A binder for this site has to cover hydrophobic side chains while satisfying the charges, amides and backbone groups scattered among them, on a surface made of a helix, a strand edge and loops. The target is a ubiquitin-like domain-containing protein, possibly just one domain of it, and the binder is a 93-residue minibinder.

Target sequence: MADTEQRQGTRVTFLDQTGAKSVDAVIADSVSVKRILPNIITKMNLPVMGPDGQPMSYSLDHKEGGKRLREDETLPTAGVNDGDHLIVYPEIVAGAAL

Starting binder: SLSIAELDVILEKYRIFFTNMYILVKKLKASKLPGSKKARMAQNLIKLIEMMLNLLAGGVYFPKSEEKTFKEQILSQMIKYGKYVEKNAKKLQ

Predicted complex (target, then binder):
Amino acid sequence: MADTEQRQGTRVTFLDQTGAKSVDAVIADSVSVKRILPNIITKMNLPVMGPDGQPMSYSLDHKEGGKRLREDETLPTAGVNDGDHLIVYPEIVAGAAL
Amino acid sequence: SLSIAELDVILEKYRIFFTNMYILVKKLKASKLPGSKKARMAQNLIKLIEMMLNLLAGGVYFPKSEEKTFKEQILSQMIKYGKYVEKNAKKLQ
Repeated sequence: MADTEQRQGTRVTFLDQTGAKSVDAVIADSVSVKRILPNIITKMNLPVMGPDGQPMSYSLDHKEGGKRLREDETLPTAGVNDGDHLIVYPEIVAGAAL
Repeated sequence: SLSIAELDVILEKYRIFFTNMYILVKKLKASKLPGSKKARMAQNLIKLIEMMLNLLAGGVYFPKSEEKTFKEQILSQMIKYGKYVEKNAKKLQ
């Protein structure tokens, strides 16, 4: 928090789905969820390939708002406030639900 | 900010990654795989390219104390994607 204090944007904490990993960041207001995700996947060292050898997909959920963010949203347009938490979830690939 | 020497290292890693992607695409085009498998592999490659481009685009700021570590994590991610590309290129021999 303190050493990002001079950056402009939305200040958030990212959590993995267990809550065990926590990453603070400032996200510029123009940055979409699509752009955020690879940065967080990389920062948290989350798996990029599934056990089937196919790339994994992830989503962001807004903890305080109780909703999944769309890929094209920015944090301000999604109603994410400073200090809020975003949870990173792996997505189930279509056709592999079971 | 980056020094010129640091920029050279980063650009060399990206050049190798994209060269291997190009090689895989050429092998995929020449392969006897079914068209549906070719299309799936192409979609995976496009996704990997998009992920790398989104890492370069900026606007996601971690604490300053973690910036060097994150740059190393980006390079590690390129290595993981490169291994996926190399593995798939070898299967198409």

All structures here are modelled, and the effect of each change is inferred from a computed assessment of the interface rather than measured. Each design alters the best binder so far, the incumbent, and is compared with it.

What happens when Tyr61Trp, Pro63Tyr and Gln77Met are combined? In the binder's loop, Tyr61 touches target Arg7 and pairs backbones with target Val26, while Pro63 meets target Thr4. Gln77, on helix 3, hydrogen-bonds to target Thr42. The predicted effect is strongly negative. Tyr63 reaches target Asn39 and Met77 touches target Thr42 and Val48, but Trp61 has no steady partner and the binder shifts. The larger rings may disrupt the loop's backbone pairing, though no single change can be blamed.

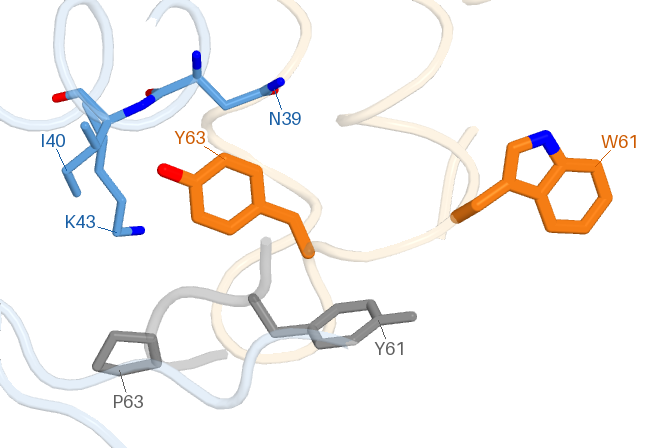
Tyr61Trp and Pro63Tyr near target Asn39, Ile40 and Lys43, the old binder overlaid on the new pose, with old side chains gray, new ones orange and target residues blue. Only one of the repeated predictions is pictured each time, with dashes for its possible hydrogen bonds; the description keeps to bonds found in a majority of the models.

How does Gly59Trp fare, at a loop glycine whose backbone bonds to that of target Ala28? It is predicted to be highly deleterious. The tryptophan only grazes target Asn39, and the displaced binder loses contacts with target Gln54 and Pro55. Glycine probably permits a loop shape that a bulky residue cannot adopt.

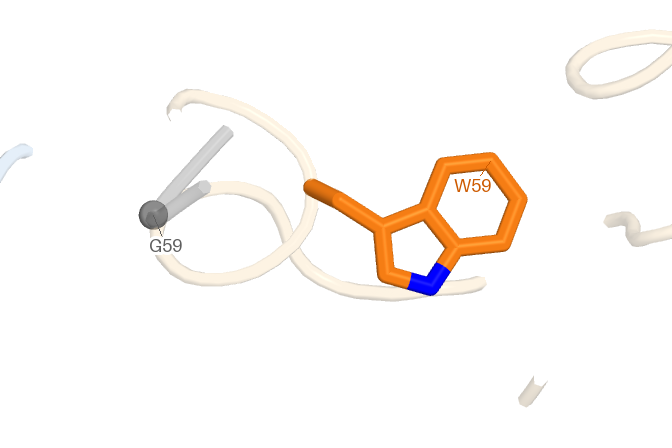
Gly59Trp, with the old binder overlaid on the new pose.

What follows from Glu50Gln, Leu55Ser and Ala57Thr on helix 2? Glu50 brushes target Lys34, Leu55 rests on target Pro38 and Asn39, and Ala57 meets target Arg35. The predicted effect is sharply negative, and the binder cannot be placed reliably. Lost leucine packing is one possible cause, but the three changes cannot be separated.

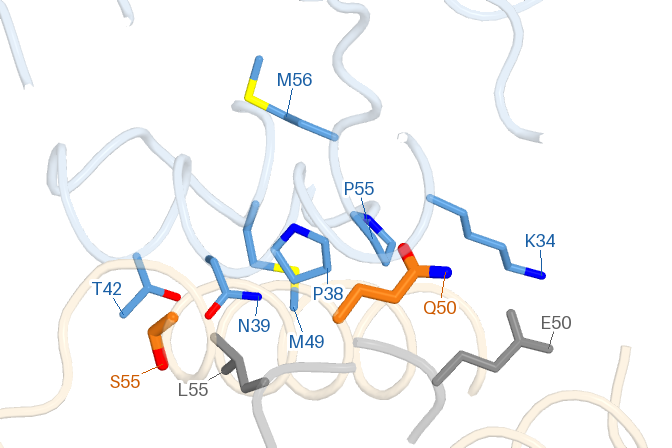
Leu55Ser and Glu50Gln overlaid on the earlier pose, near target Lys34, Pro38, Asn39 and Thr42.

What does Ile74Gln do, where the helix 3 isoleucine scarcely reaches target Thr42? It is predicted to be beneficial, and this design becomes the incumbent. Gln74 lightly touches target Asn39 and Thr42, while binder Lys47 and Leu55 lose some packing. An amide may suit these polar neighbours, but the contacts do not explain the gain.

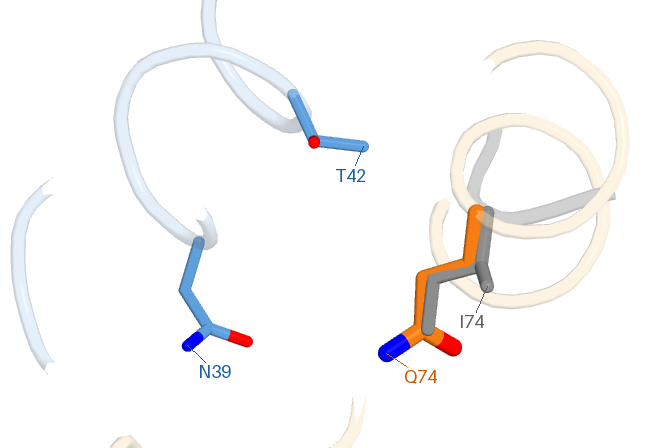
Ile74Gln beside target Asn39 and Thr42.

How do Met51Phe, Leu55His and Phe70Ser work together? Met51 lies on target Pro38, Leu55 now only skims the target helix, and Phe70 covers target Asn39, Thr42 and Lys43. The predicted effect is positive, so all three are carried forward. Phe51 spans target Pro38, Ile41 and Val48, His55 sits against target Pro38, Asn39 and Thr42, and Ser70 makes little contact. Better coverage of the hydrophobic patch plausibly outweighs the lost ring, though this design alone cannot assign credit.

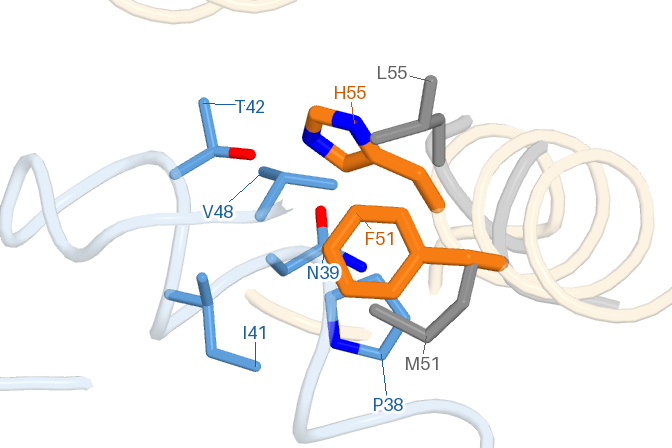
Leu55His and Met51Phe with target Pro38, Asn39, Ile41, Thr42 and Val48.

What about Asn54Phe, where the helix 2 asparagine lies against target Lys34, Arg35 and Pro38? The change is predicted to be deleterious. The ring keeps the same neighbours, but binder Ala57 loses its backbone hydrogen bond to target Arg35. This charged surface probably suits a small polar residue better.

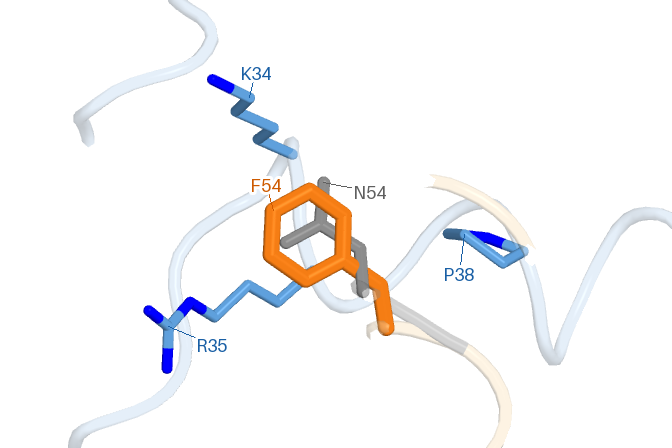
Asn54Phe beside target Lys34, Arg35 and Pro38.

What comes of pairing Lys26Glu with Gln77Asn? Lys26, on binder helix 1, has no lasting target contact, while Gln77 leans on target Thr42. The predicted effect is strongly negative, with no dependable binding arrangement. Either the charge reversal or the shorter amide could be responsible.

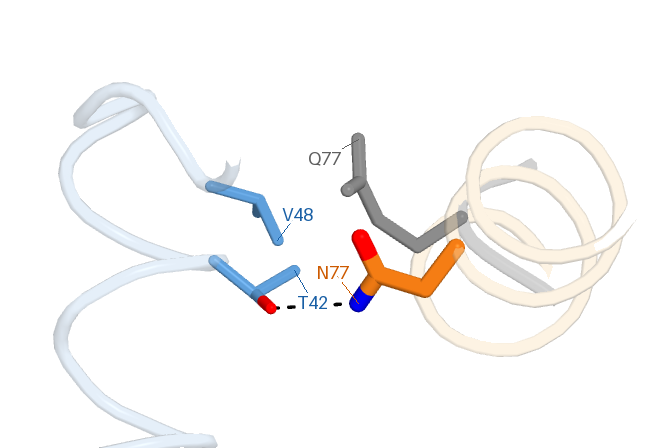
Gln77Asn with target Thr42 and Val48.

How does the loop respond to Phe62Thr, given that the ring sits among target Val23, Ala25, Asn39, Ile40 and Lys43? The predicted effect is negative. Of those partners, threonine keeps only Lys43, and it seems too small to fill the pocket between the target's strand and helix.

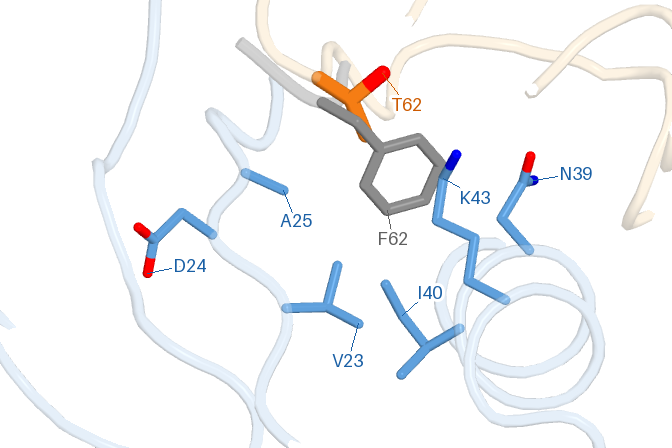
Phe62Thr among target Val23, Ala25, Asn39, Ile40 and Lys43.

What if Asn44Val accompanies Tyr84Leu? Asn44, on helix 2, touches target Gln54 and Pro55, and Tyr84, on helix 3, touches target Met49. The pair is predicted to be highly deleterious, leaving the binder's position uncertain. Both changes face the same target loop and may loosen the fit there, but their shares are unknown.

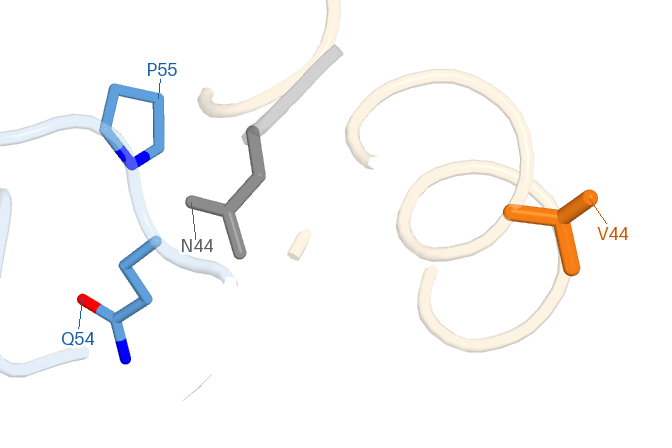
Asn44Val overlaid on the earlier pose, beside target Gln54 and Pro55.

Where does Tyr81Leu lead, when the helix 3 tyrosine contacts target Val48 and Met49? It is predicted to be neutral, and the incumbent stays. Leucine keeps only the target Val48 contact, while binder Gln77 gains a hydrogen bond to target Thr42 and binder His55 loses one to target Asn39. A smaller hydrophobic residue apparently suffices.

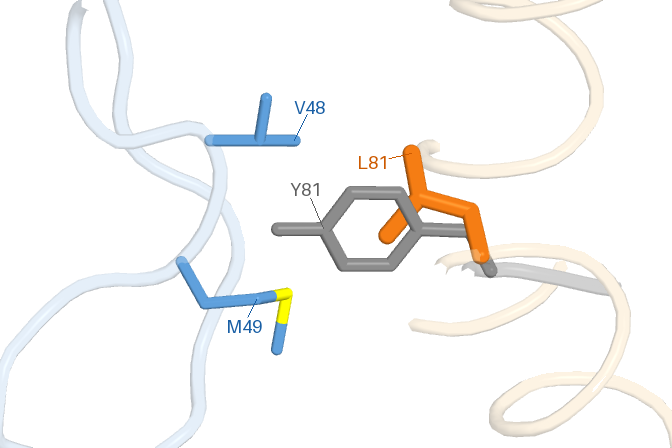
Tyr81Leu with target Val48 and Met49.

What does Asn44Asp do to the amide lying against target Gln54 and Pro55? Its predicted effect is sharply negative, and no reliable complex emerges. Since aspartate has nearly the shape of asparagine, the likely cause is the added charge or the missing hydrogen-bond donor.

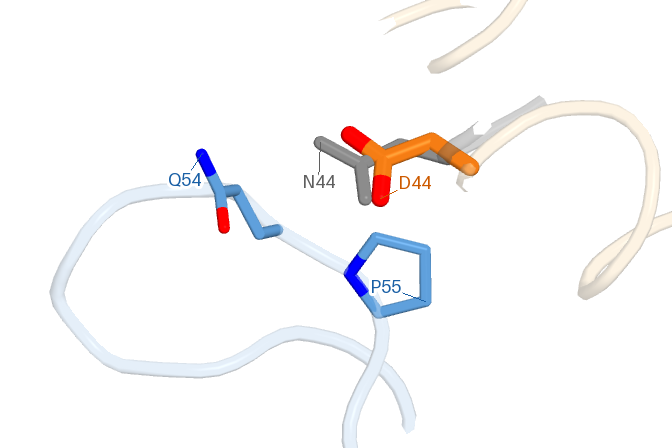
Asn44Asp with target Gln54 and Pro55.

How does Pro63His turn out, now that this loop proline rests on target Ala25 and Val26? It is predicted to be strongly deleterious, and the binder finds no convincing placement. Proline's rigid ring may hold the loop in shape for pairing with the target strand, which would also fit the earlier design containing Tyr63.

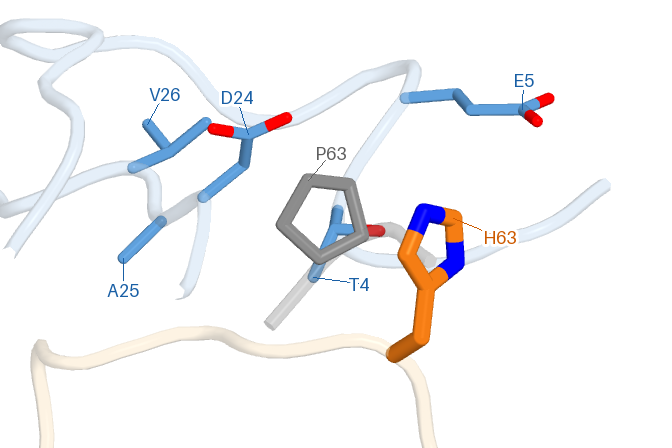
Pro63His near target Thr4, Glu5, Asp24, Ala25 and Val26.

What results from Asn44Met with Phe62Arg? Asn44 adjoins target Gln54 and Pro55, and Phe62 occupies the pocket around target Val23 and Ile40. A large negative effect is predicted, without a trustworthy pose. Arginine would bring positive charge into a mostly hydrophobic space beside target Lys43, although the methionine may also contribute.

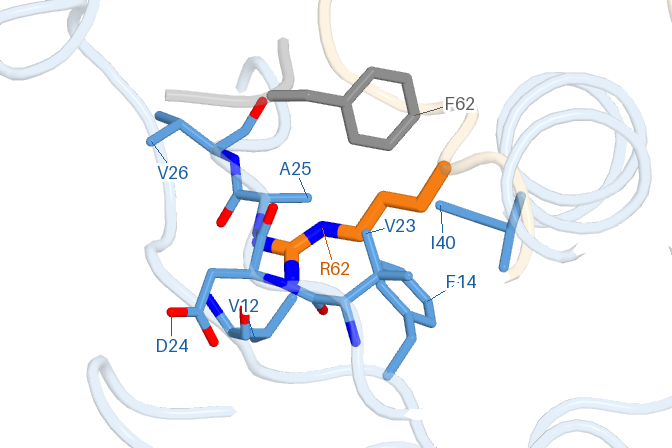
Phe62Arg overlaid on the earlier pose, near target Val12, Phe14, Val23, Ala25 and Ile40.

And what of Phe62Trp, in that same pocket? The predicted effect is neutral, so phenylalanine stays. Tryptophan retains all the old ring's partners, though binder His55 loses its backbone bond to target Asn39. Together with the threonine result, this suggests that the pocket favors a large aromatic side chain.

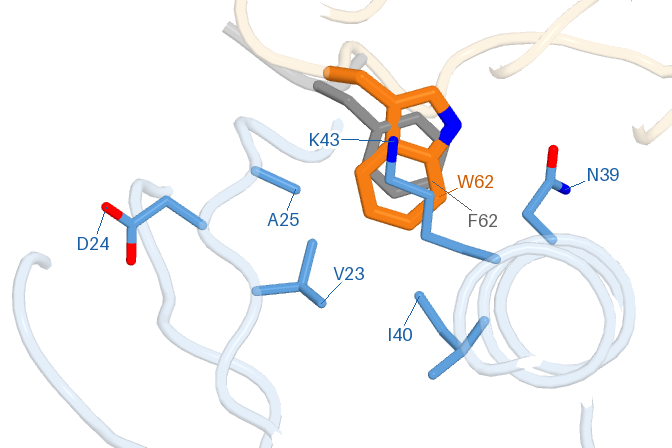
Phe62Trp among target Val23, Ala25, Asn39, Ile40 and Lys43.

What happens when His55Leu and Ser70Phe restore two starting residues? His55 contacts target Pro38, Asn39 and Thr42, whereas Ser70 just grazes target Lys43. The pair is predicted to be beneficial and joins the incumbent. Leu55 keeps the histidine's neighbours, Phe70 again covers target Asn39, Thr42 and Lys43, and binder Gln73 gains hydrogen bonds to the target backbone. Fuller packing along the helix is the likely reason. This design differs from the earlier Ile74Gln incumbent only by Met51Phe, so that change can now be credited with a predicted benefit.

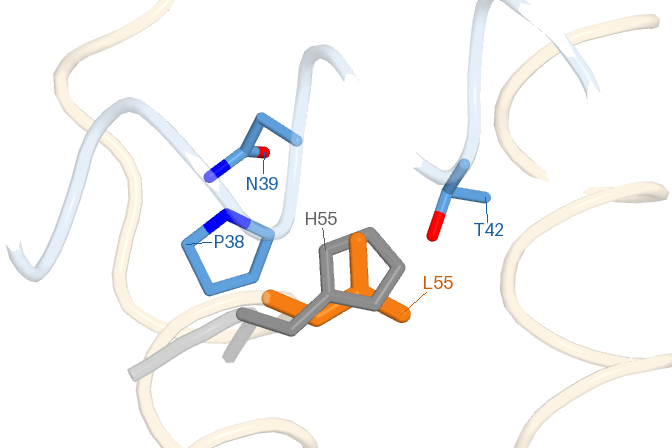
His55Leu against target Pro38, Asn39 and Thr42.

How does Gln73Leu fare, where the helix 3 glutamine bonds to the backbone of target Thr42 and Lys43? The predicted effect is strongly negative. Leucine touches target Lys43, but its side chain cannot form hydrogen bonds, probably leaving carbonyls at the end of the target helix unsatisfied.

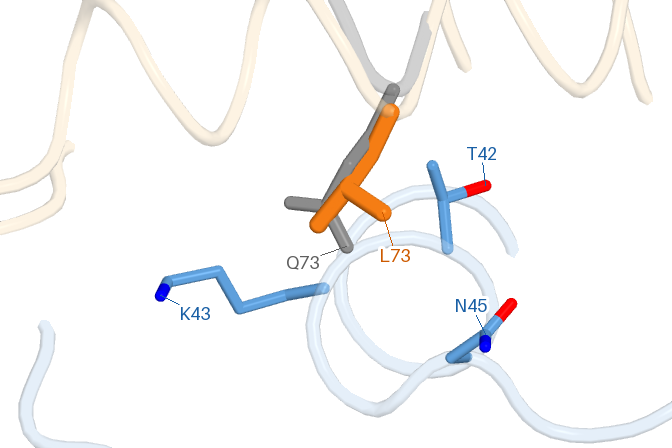
Gln73Leu near target Thr42, Lys43 and Asn45.

What do Asn44Met and Lys47Met bring, at two helix 2 positions touching target Pro55? Together they are predicted to be highly deleterious. Both methionines still reach that proline, but binder Leu48 and Tyr81 lose contact with target Met49. Polar residues may suit this edge better, though the contacts hardly explain so large a drop.

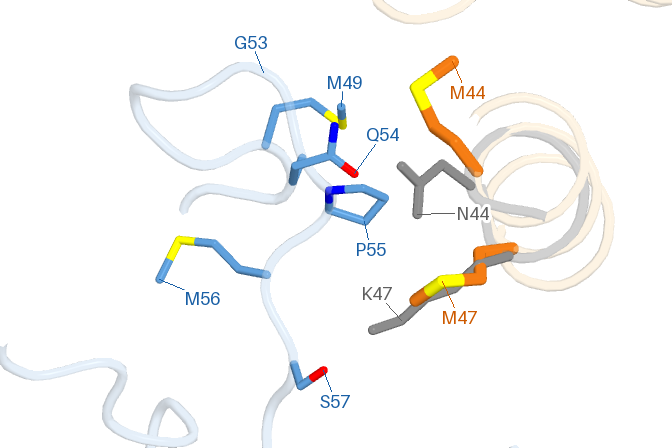
Asn44Met and Lys47Met near target Met49, Gln54, Pro55 and Ser57.

What is the effect of Leu55Asn with Gln77Asn? Leu55 lies on target Pro38, Asn39 and Thr42, and Gln77 hydrogen-bonds to that threonine. The combination is predicted to be neutral and is not carried forward. Asn55 bonds to target Thr42 and the backbone of target Pro38, while Asn77 makes only faint contact, so the new bonds may offset the lost one. Asn77 is thus tolerable here, which casts suspicion on Lys26Glu in the earlier pair without settling the matter.

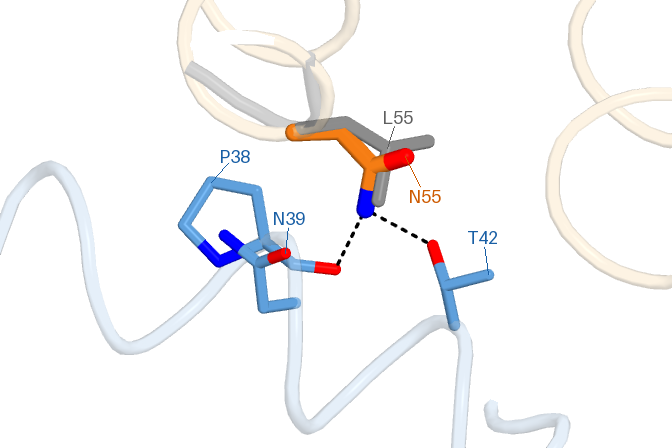
Leu55Asn against target Pro38, Asn39 and Thr42.

The best design overall is the one that restored Leu55 and Phe70. It differs from the start by Met51Phe and Ile74Gln, is predicted to be far better, and has a confidently modelled interface.

Final binder: SLSIAELDVILEKYRIFFTNMYILVKKLKASKLPGSKKARMAQNLIKLIEFMLNLLAGGVYFPKSEEKTFKEQQLSQMIKYGKYVEKNAKKLQ

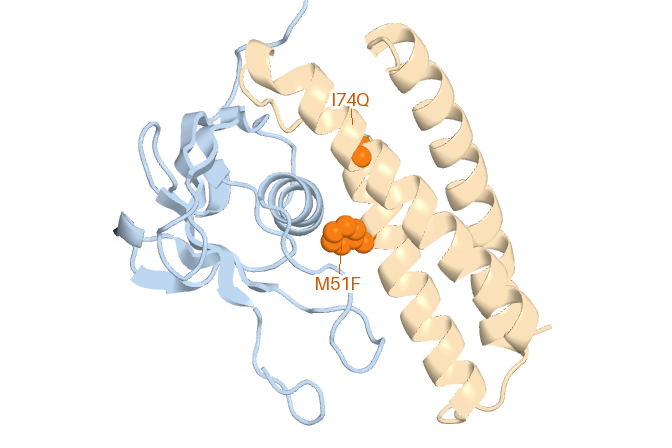
The final complex, with the target pale blue, the binder pale orange, and Met51Phe and Ile74Gln as orange spheres.

The predictions favor a binder that surrounds the target helix with hydrophobic side chains: Phe51 on the patch of target Pro38, Ile41 and Val48, phenylalanine or tryptophan at binder position 62 between helix and strand, and Leu55 with Phe70 around target Asn39 and Thr42. Binder position 81 also accepts leucine, and position 55 accepts a hydrogen-bonding asparagine, at least alongside Asn77. The binder loop pairs backbones with target Val26 and Ala28, and fares best with Gly59 and Pro63 intact.

Around that core, the predictions favor neutral amides on the binder: Gln73 to bond with the target backbone, Gln74 next to it, Asn54 near target Arg35, and Asn44 against target Pro55. They argue against bulky replacements for the loop's Gly59 or Pro63, a small residue at binder position 62, an acid at 44, and hydrophobic substitutes for Asn54 or Gln73.